User: How can a nanobody grip a small helical protein whose surface offers greasy leucines and phenylalanines, bordered by charged side chains and exposed backbone? The target is a DUF4327 domain-containing protein from Cyanobacterium aponinum.

Target sequence: MPRKQVIHPMVKLQQKVSSLVNSQIISPDDSIGKIALLFGSDWAFLKSELISFGFSMQDPVRDLLVVQKWDD

Starting nanobody: QVQLVETGGGLVQPGGSLRLSCAASGFTFSKTNMGWARQVPGKGLEWVSYINDRGGTLYQDSVKGRFTISRDNAKSTVYLQMNSLKPEDTAVYYCATIKWDSYSGDEYDSWGQGTQVTVSS

In silico complex, binder last:
């Protein structure tokens, strides 16, 4: 019996960012800090999560998109 | 129950204008990020424009300067003003919520039923 699988929040973030890149709303060369406009009120939380995974705000969006495995 | 109802589509000549509206209910609209996507014939679904809960906006390159997204939190409504319309803008336009996830197990994005925009000479 199929059931809904829980997707890791960072995989969900990757999927949404990838769809925006594919639609040319953002560039994979944009810095992670530059896309803060996407997050609105969620930015402070998401920034801290990204830093905890080893990203800096100067890193390009493509570095987020290539991550294969998210470890907590 | 989350509902998103798009209106304002129609047939228009190239160079014309349309204003799409998306009436929202069943959630806290003022805290929700919103977007417009379109299903272009012969292509997949693509994002057109985005507005966050604080009013920040982003646009697809092909619509920059022609389309304007806005929101009215008092009316729980998102708008897309489309000017200088081109035949390649022909599509079904969908309003959607966009949730930037947290570890709280938030739901997937919600979508409206769509409104047809046809730009034809």
């Amino acid at each position: 019996m199929p059931r809904k699988q829980v997707i890791h929040p960072m995989v969900k973030l990757q999927q949404k960012v990838s769809s925006l890149v594919n639609s040319q709303i953002i560039s994979p060369d944009d810095s992670i800090g530059k896309i803060a406009l996407l997050f609105g009120s969620d930015w402070a939380f998401l920034k801290s999560e990204l830093i905890s995974f080893g990203f800096s705000m100067q890193d390009p969006v493509r570095d987020l998109l290539v991550v294969q495995k998210w470890d907590d | 129950q989350v509902q998103l109802v798009e209106t304002g589509g129609g047939l228009v000549q190239p160079g014309g204008s349309l204003r799409l509206s998306c009436a929202a209910s069943g959630f806290t609209f003022s805290k929700t990020n919103m977007g417009w996507a379109r299903q272009v014939p012969g292509k997949g679904l693509e994002w057109v424009s985005y507005i966050n809960d604080r009013g920040g906006t982003l646009y697809q390159d092909s619509v920059k300067g022609r389309f304007t997204i806005s929101r009215d939190n008092a009316k729980s409504t998102v708008y897309l003003q489309m000017n200088s319309l081109k035949p390649e803008d022909t599509a079904v336009y969908y309003c959607a919520t966009i949730k930037w996830d947290s570890y709280s197990g938030d739901e997937y994005d919600s979508w409206g039923q769509g409104t047809q925009v046809t730009v034809s000479s």

Advisor: It has to cover the greasy surface while giving any polar groups it buries a partner. All structures and binding effects here are computed predictions, not measurements. Numbering runs sequentially along each chain, without an antibody scheme.

User: What does Asp106Gly do, in the binder's CDR3?

Advisor: Asp106 only grazes target Lys12, yet the swap is predicted to weaken binding greatly. No reliable pose emerges. The acid may complement nearby target lysines, or glycine may loosen the loop.

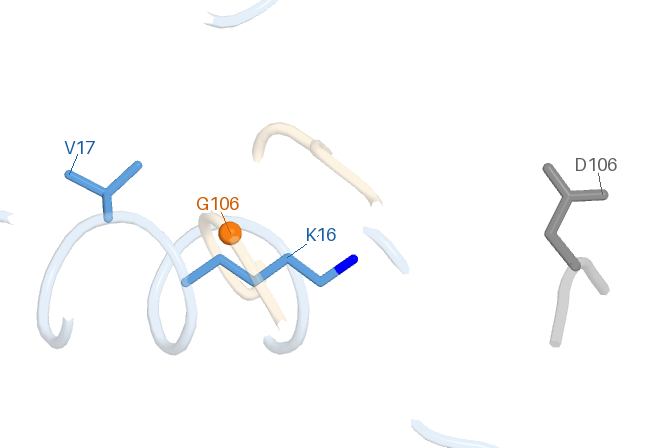
Asp106Gly overlaid on the baseline pose near target Lys16 and Val17, with the old side chain gray, the new orange and target residues blue. The close-ups each come from a single predicted structure, whose polar contacts are dashed; some don't hold up in repeat predictions, and the text doesn't count them.

User: And its neighbor, Glu107Ile?

Advisor: Glu107 forms a salt bridge with target Lys4. The modelled interaction gets much weaker, and the binder's placement becomes uncertain. Isoleucine cannot pair with a charge, which plausibly explains the loss.

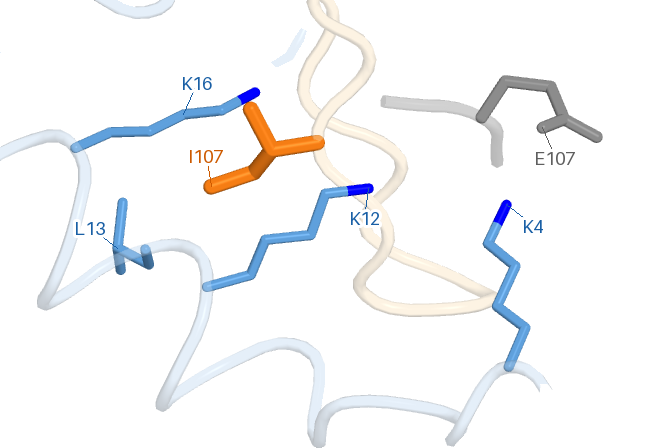
Glu107Ile overlaid on the baseline pose near target Lys4, Lys12, Leu13 and Lys16.

User: What about Tyr59Val + Trp100Leu + Tyr108Asp + Asp109Tyr?

Advisor: In CDR2, Tyr59 brushes target Gln24 and Ile25. In CDR3, Trp100 lies against target Leu13, Lys16, Val17, Leu20, Leu38 and Phe39 and hydrogen-bonds to the Leu38 backbone. Tyr108 has no lasting contact, and Asp109 pairs with target Lys16.

The combination is computed to be very unfavorable, with no dependable pose. Shrinking the tryptophan and removing the salt bridge are both suspects, but neither is isolated.

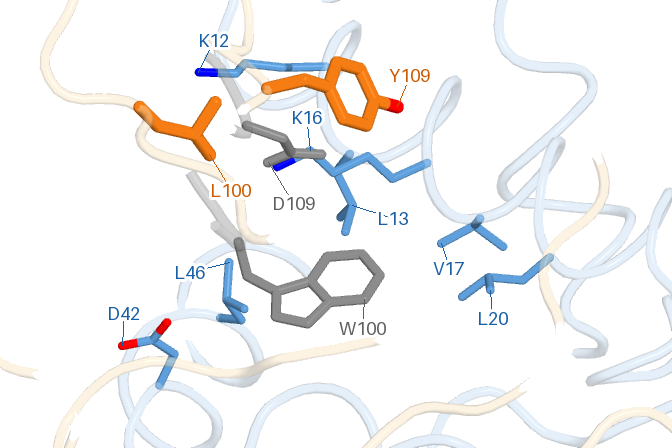
Trp100Leu and Asp109Tyr overlaid on the baseline pose near target Leu13, Lys16, Val17 and Leu20.

User: How does Tyr108Pro fare alone?

Advisor: Tyr108 makes no steady contact, and the swap is predicted to weaken binding. Proline makes none either. Binder Asn33 gains a hydrogen bond to the target's Phe39 backbone, but Trp100 loses target Val17, suggesting that proline reshapes CDR3.

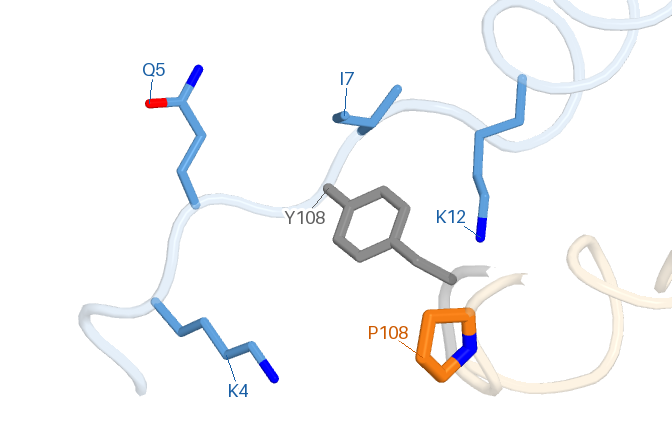
Tyr108Pro near target Lys4, Gln5, Ile7 and Lys12.

User: And Lys99Leu, also in CDR3?

Advisor: Lys99 hydrogen-bonds through its backbone to target Lys16. The modelled interaction gets weaker, and the pose is uncertain. Leucine has the same backbone groups, so the contacts don't explain this.

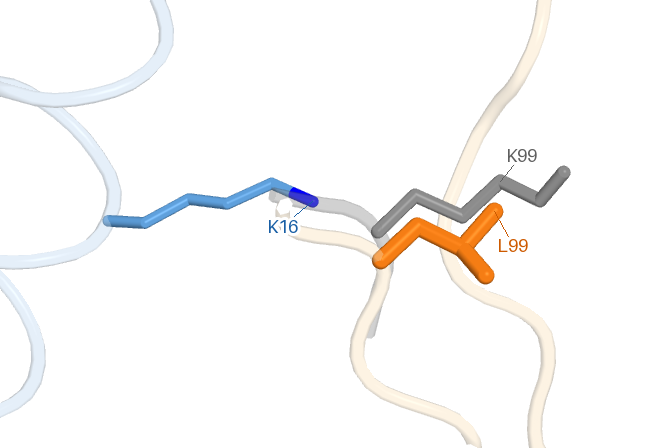
Lys99Leu near target Lys16.

User: What happens with Asp106Arg?

Advisor: This reverses the charge that skims target Lys12. It is computed to be strongly unfavorable, leaving no trustworthy pose. Since glycine also fared badly, the aspartate itself probably contributes, through charge or loop shape.

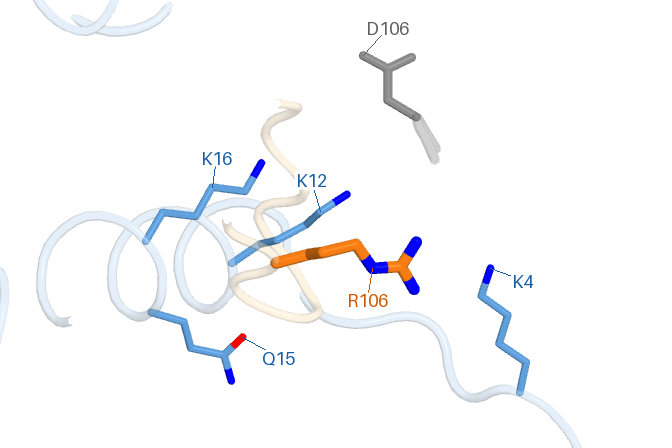
Asp106Arg overlaid on the baseline pose near target Lys4, Lys12, Gln15 and Lys16.

User: Turning to CDR2, what about Asp53Thr?

Advisor: Asp53 hydrogen-bonds to both the backbone and side chain of target Ser41, in a loop. Predicted binding weakens sharply, with no settled pose. Threonine's hydroxyl probably cannot reproduce the carboxylate's bonding pattern.

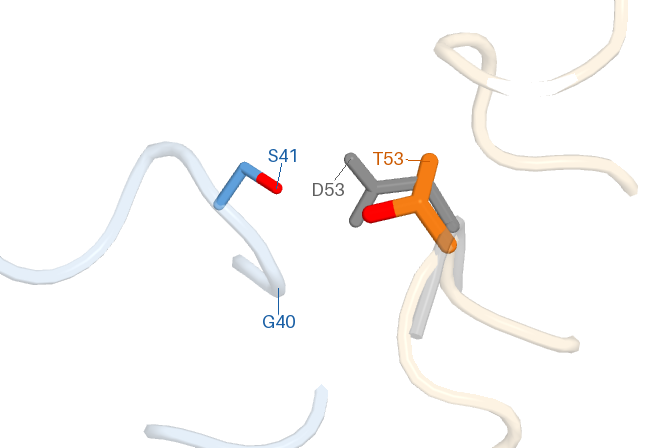
Asp53Thr overlaid on the baseline pose near target Gly40 and Ser41.

User: And Tyr50Trp + Asn52Met + Tyr59Leu + Tyr108Phe?

Advisor: In CDR2, Tyr50 rests on target Leu38 and hydrogen-bonds to its backbone, while Asn52 bonds to the target's Leu37 backbone and touches Gly40. Tyr59 and Tyr108 make little or no contact.

The modelled interaction gets far weaker, and no clear pose forms. Extra bulk and lost backbone bonds could both contribute, though the swaps cannot be separated.

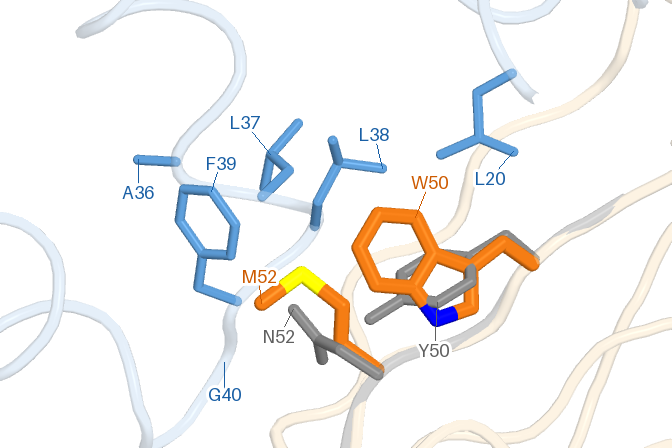
Tyr50Trp and Asn52Met overlaid on the baseline pose near target Leu20, Leu37, Leu38 and Gly40.

User: What does Tyr50Phe do?

Advisor: It removes the hydroxyl from the tyrosine that bonds to the target's Leu38 backbone. This is predicted to strengthen binding, and the variant becomes the baseline.

Phe50 nestles against target Leu20, Ile25 and Leu38. Binder Asn33 now touches target Phe39 and bonds to its backbone, and Ile98 reaches target Leu38. Trp100 gives up target Val17, Leu20 and its bond to Leu38. The nonpolar ring apparently fits this greasy patch well enough, in these surroundings, to repay the lost bonds.

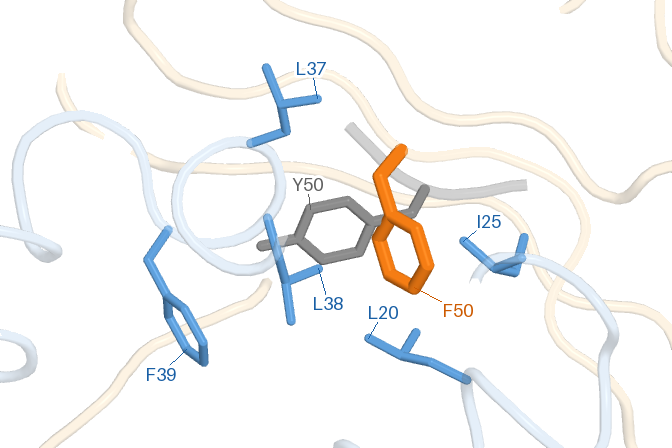
Tyr50Phe near target Leu20, Ile25 and Leu38.

User: From there, what about Phe50Tyr + Ile98Gly + Ser102Ala + Asp109Pro?

Advisor: Phe50 covers the patch just described. In CDR3, Ile98 touches target Leu38, Ser102 touches target Phe45, and Asp109 pairs with target Lys16. The set is computed to be highly unfavorable, with no credible pose. Glycine and proline may distort CDR3, and the salt bridge cannot survive, but no single swap can be blamed.

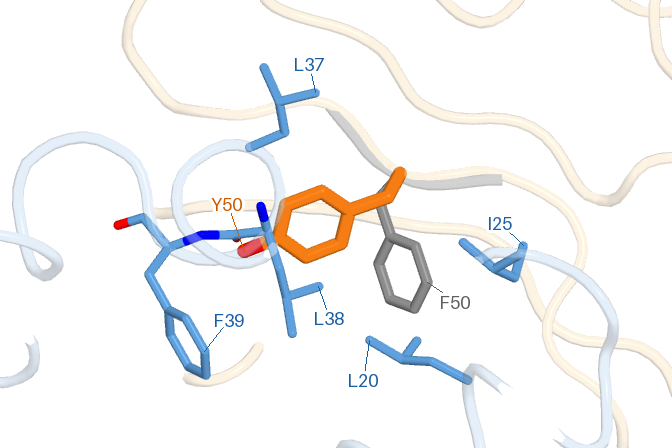
Phe50Tyr overlaid on the baseline pose near target Leu20, Ile25 and Leu38.

User: And Asp53Gly + Thr57Ile + Tyr59Asp + Ser102Thr?

Advisor: Asp53 holds target Ser41, Thr57 in CDR2 grazes target Leu37, Tyr59 grazes target Gln24 and Ile25, and Ser102 meets target Phe45. Binding is predicted to weaken greatly, and the pose is unresolved. Losing Asp53 fits the earlier threonine result, although the other swaps may contribute.

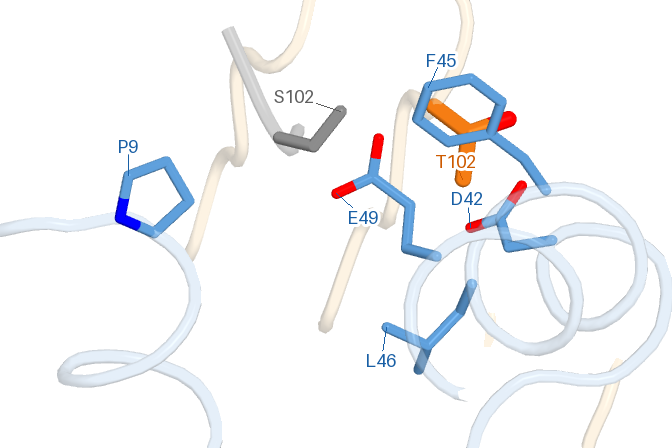
Ser102Thr overlaid on the baseline pose near target Pro9, Asp42, Phe45 and Glu49.

User: What about just Tyr59Ala?

Advisor: Tyr59 only skirts target Gln24 and Ile25. With alanine, the modelled interaction gets weaker. The same faint contacts remain, and binder Glu107 even gains a salt bridge to target Lys16, so contacts don't account for it. The ring may support the nanobody's own fold.

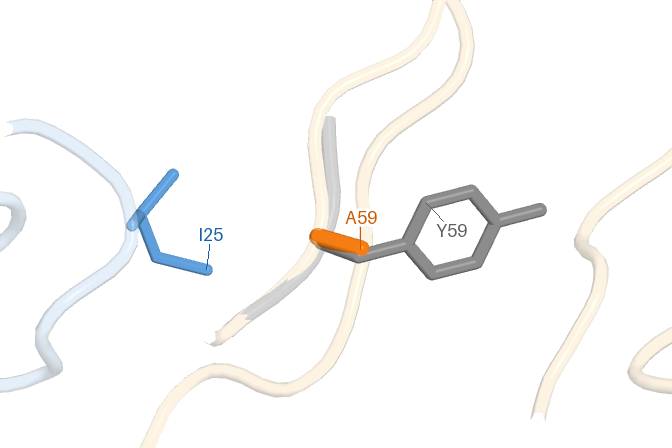
Tyr59Ala near target Ile25.

User: How does Phe50Met compare?

Advisor: Phe50 sits against target Leu20, Ile25 and Leu38, and replacing it is computed to be unfavorable. Met50 retains only Leu20. Binder Tyr103 gains a hydrogen bond to target Glu49, while Ser102 loses target Phe45. A flexible chain probably fills this space less well than a flat ring.

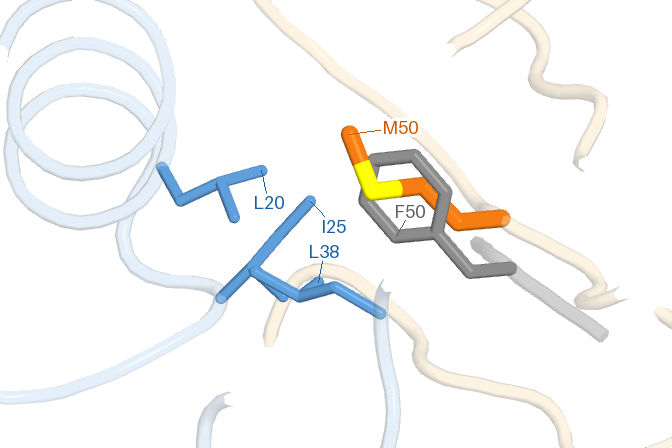
Phe50Met near target Leu20, Ile25 and Leu38.

User: And Asn52Gly?

Advisor: Asn52 bonds to the target's Leu37 backbone and lies against Leu37 and Gly40. A large weakening of binding is predicted. Gly52 scarcely reaches Leu37, and binder Arg54 loses its hydrogen bond to target Ser41. The amide seems to hold CDR2 in position.

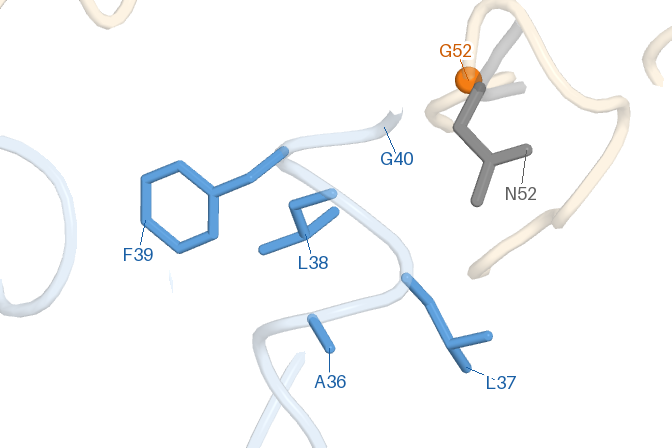
Asn52Gly near target Leu37, Leu38 and Gly40.

User: What about Asn52Thr?

Advisor: This puts a hydroxyl in place of the amide that bonds to target Leu37. The modelled interaction gets much weaker, without a convincing pose. Polarity alone seems insufficient; asparagine's reach and shape probably matter.

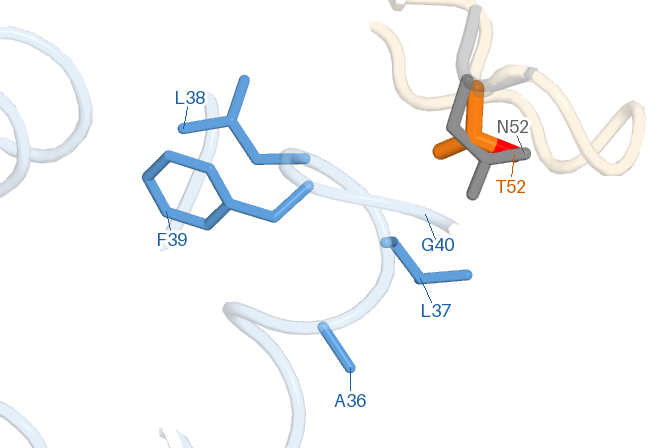
Asn52Thr overlaid on the baseline pose near target Leu37, Leu38 and Gly40.

User: And Arg54Thr, further along CDR2?

Advisor: Arg54 touches and hydrogen-bonds to target Ser41. Predicted binding is essentially unchanged, and the baseline stays. Thr54 only brushes target Gly40 and Ser41, so the arginine's bond appears dispensable, perhaps because water can replace it.

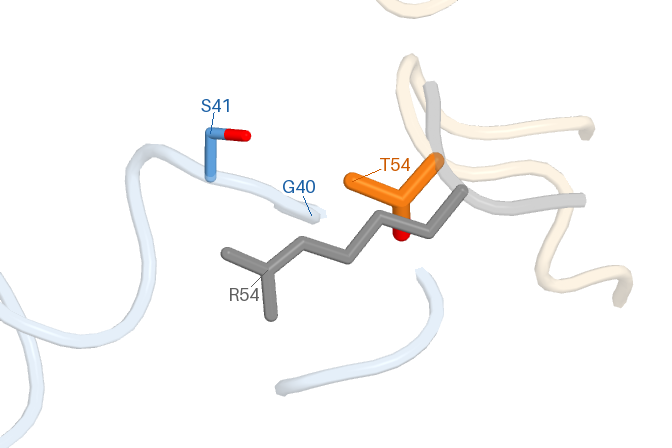
Arg54Thr near target Gly40 and Ser41.

User: What happens with Asn33His + Gly56Asp + Leu58Phe + Asp101Asn?

Advisor: Asn33, in CDR1, touches target Phe39 and bonds to its backbone. In CDR2, Gly56 grazes target Leu37, and Leu58 contacts target Ile25, Leu37 and Leu38. Asp101, in CDR3, has no steady partner. Together the swaps are computed to be favorable, making this the new baseline.

His33 hydrogen-bonds to target Asp42, Asp56 still grazes Leu37, Phe58 covers Leu37 and Leu38, and Asn101 meets target Phe45. Binder Arg54, Trp100 and Ser102 pick up target Gly40, Leu20 and Lys12, respectively. Phe50 loses target Leu20 and Ile25, and binder Gln60 leaves target Gln24. The histidine bond, the larger ring or less charge near the target's acids could each help, but none is tested alone.

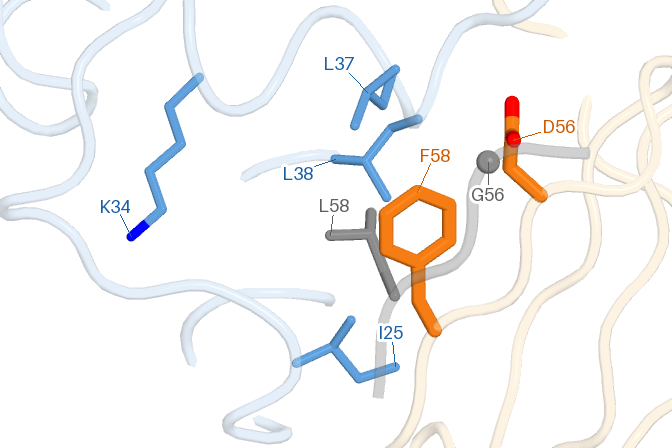
Leu58Phe and Gly56Asp near target Ile25, Lys34, Leu37 and Leu38.

User: On that baseline, what does Asp53Gln do?

Advisor: Asp53 still bonds to target Ser41's backbone and side chain. The swap is predicted to weaken binding severely, and the pose becomes unreliable. Longer, neutral glutamine fares badly just as threonine did, suggesting the site needs a short carboxylate.

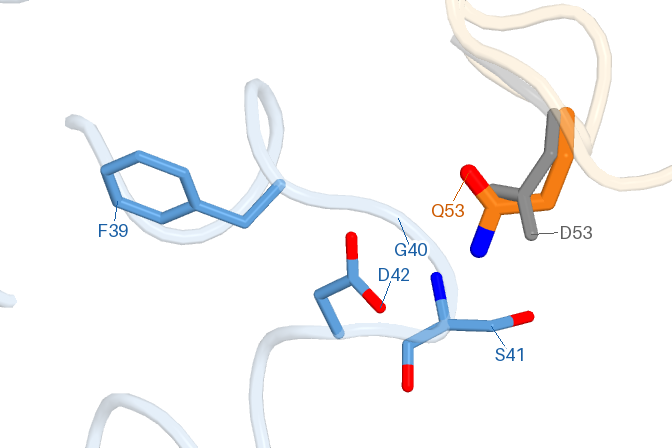
Asp53Gln overlaid on the baseline pose near target Gly40, Ser41 and Asp42.

User: And Phe50Tyr by itself?

Advisor: Phe50 now contacts only target Leu38. The modelled interaction gets stronger, and the swap is kept. Tyr50 stays on Leu38 and regains the bond to its backbone. Framework Trp47 gains contact with target Ser23, Asp56 with target Leu37, and Trp100 with target Val17.

The preference at this position has reversed. With the ring already away from target Leu20 and Ile25, the hydroxyl probably adds a bond at little cost in packing.

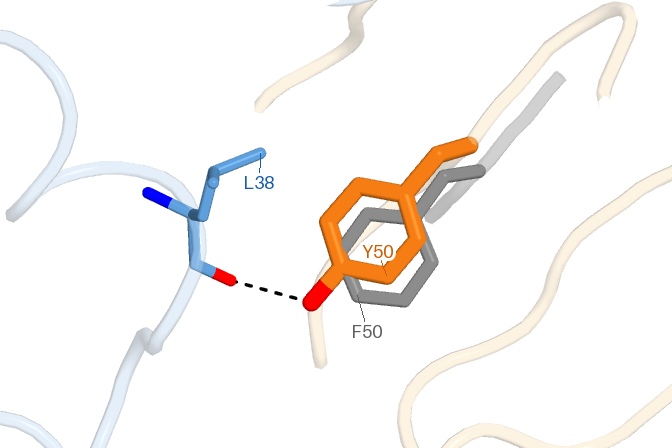
Phe50Tyr near target Leu38.

User: Which design is best overall?

Advisor: This last variant, which has a confidently modelled interface and is predicted to bind much more strongly than the start. It carries Asn33His + Gly56Asp + Leu58Phe + Asp101Asn, with position 50 back to tyrosine.

Final nanobody: QVQLVETGGGLVQPGGSLRLSCAASGFTFSKTHMGWARQVPGKGLEWVSYINDRGDTFYQDSVKGRFTISRDNAKSTVYLQMNSLKPEDTAVYYCATIKWNSYSGDEYDSWGQGTQVTVSS

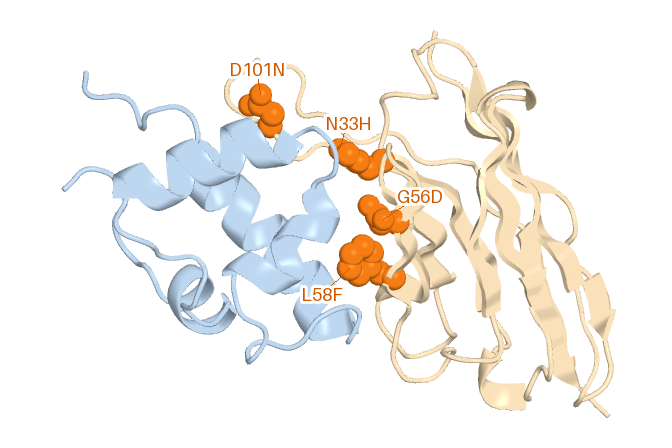
The final complex, with the target pale blue, the binder pale orange and side chains that differ from the start as orange spheres.

User: What does this target want from a binder?

Advisor: The predictions favor aromatic rings over its greasy face. Binder Trp100 covers target Leu13, Val17, Leu20, Phe39 and Leu46, Trp47 covers Leu20 and Ile25, and Phe58 covers Ile25, Leu37 and Leu38, though none of these rings is tested individually. Position 50 favors phenylalanine or tyrosine against target Leu38, depending on its neighbors.

Around that core, they favor precisely sized polar groups: binder Asn52 for the target's Leu37 backbone and Asp53 for target Ser41. The best design also pairs His33 with target Asp42, Tyr103 with target Glu49, and Asp109 with target Lys16. The acids at binder positions 106 and 107 appear worth keeping near the target's lysines, although neither holds a steady contact in the final model.

Binder position 54 tolerates threonine. The predictions argue against replacing Asn52 or Asp53, removing those CDR3 acids, putting methionine at 50 or proline at 108, and assuming that Tyr59 or Lys99 is free to change because its side chain makes little contact.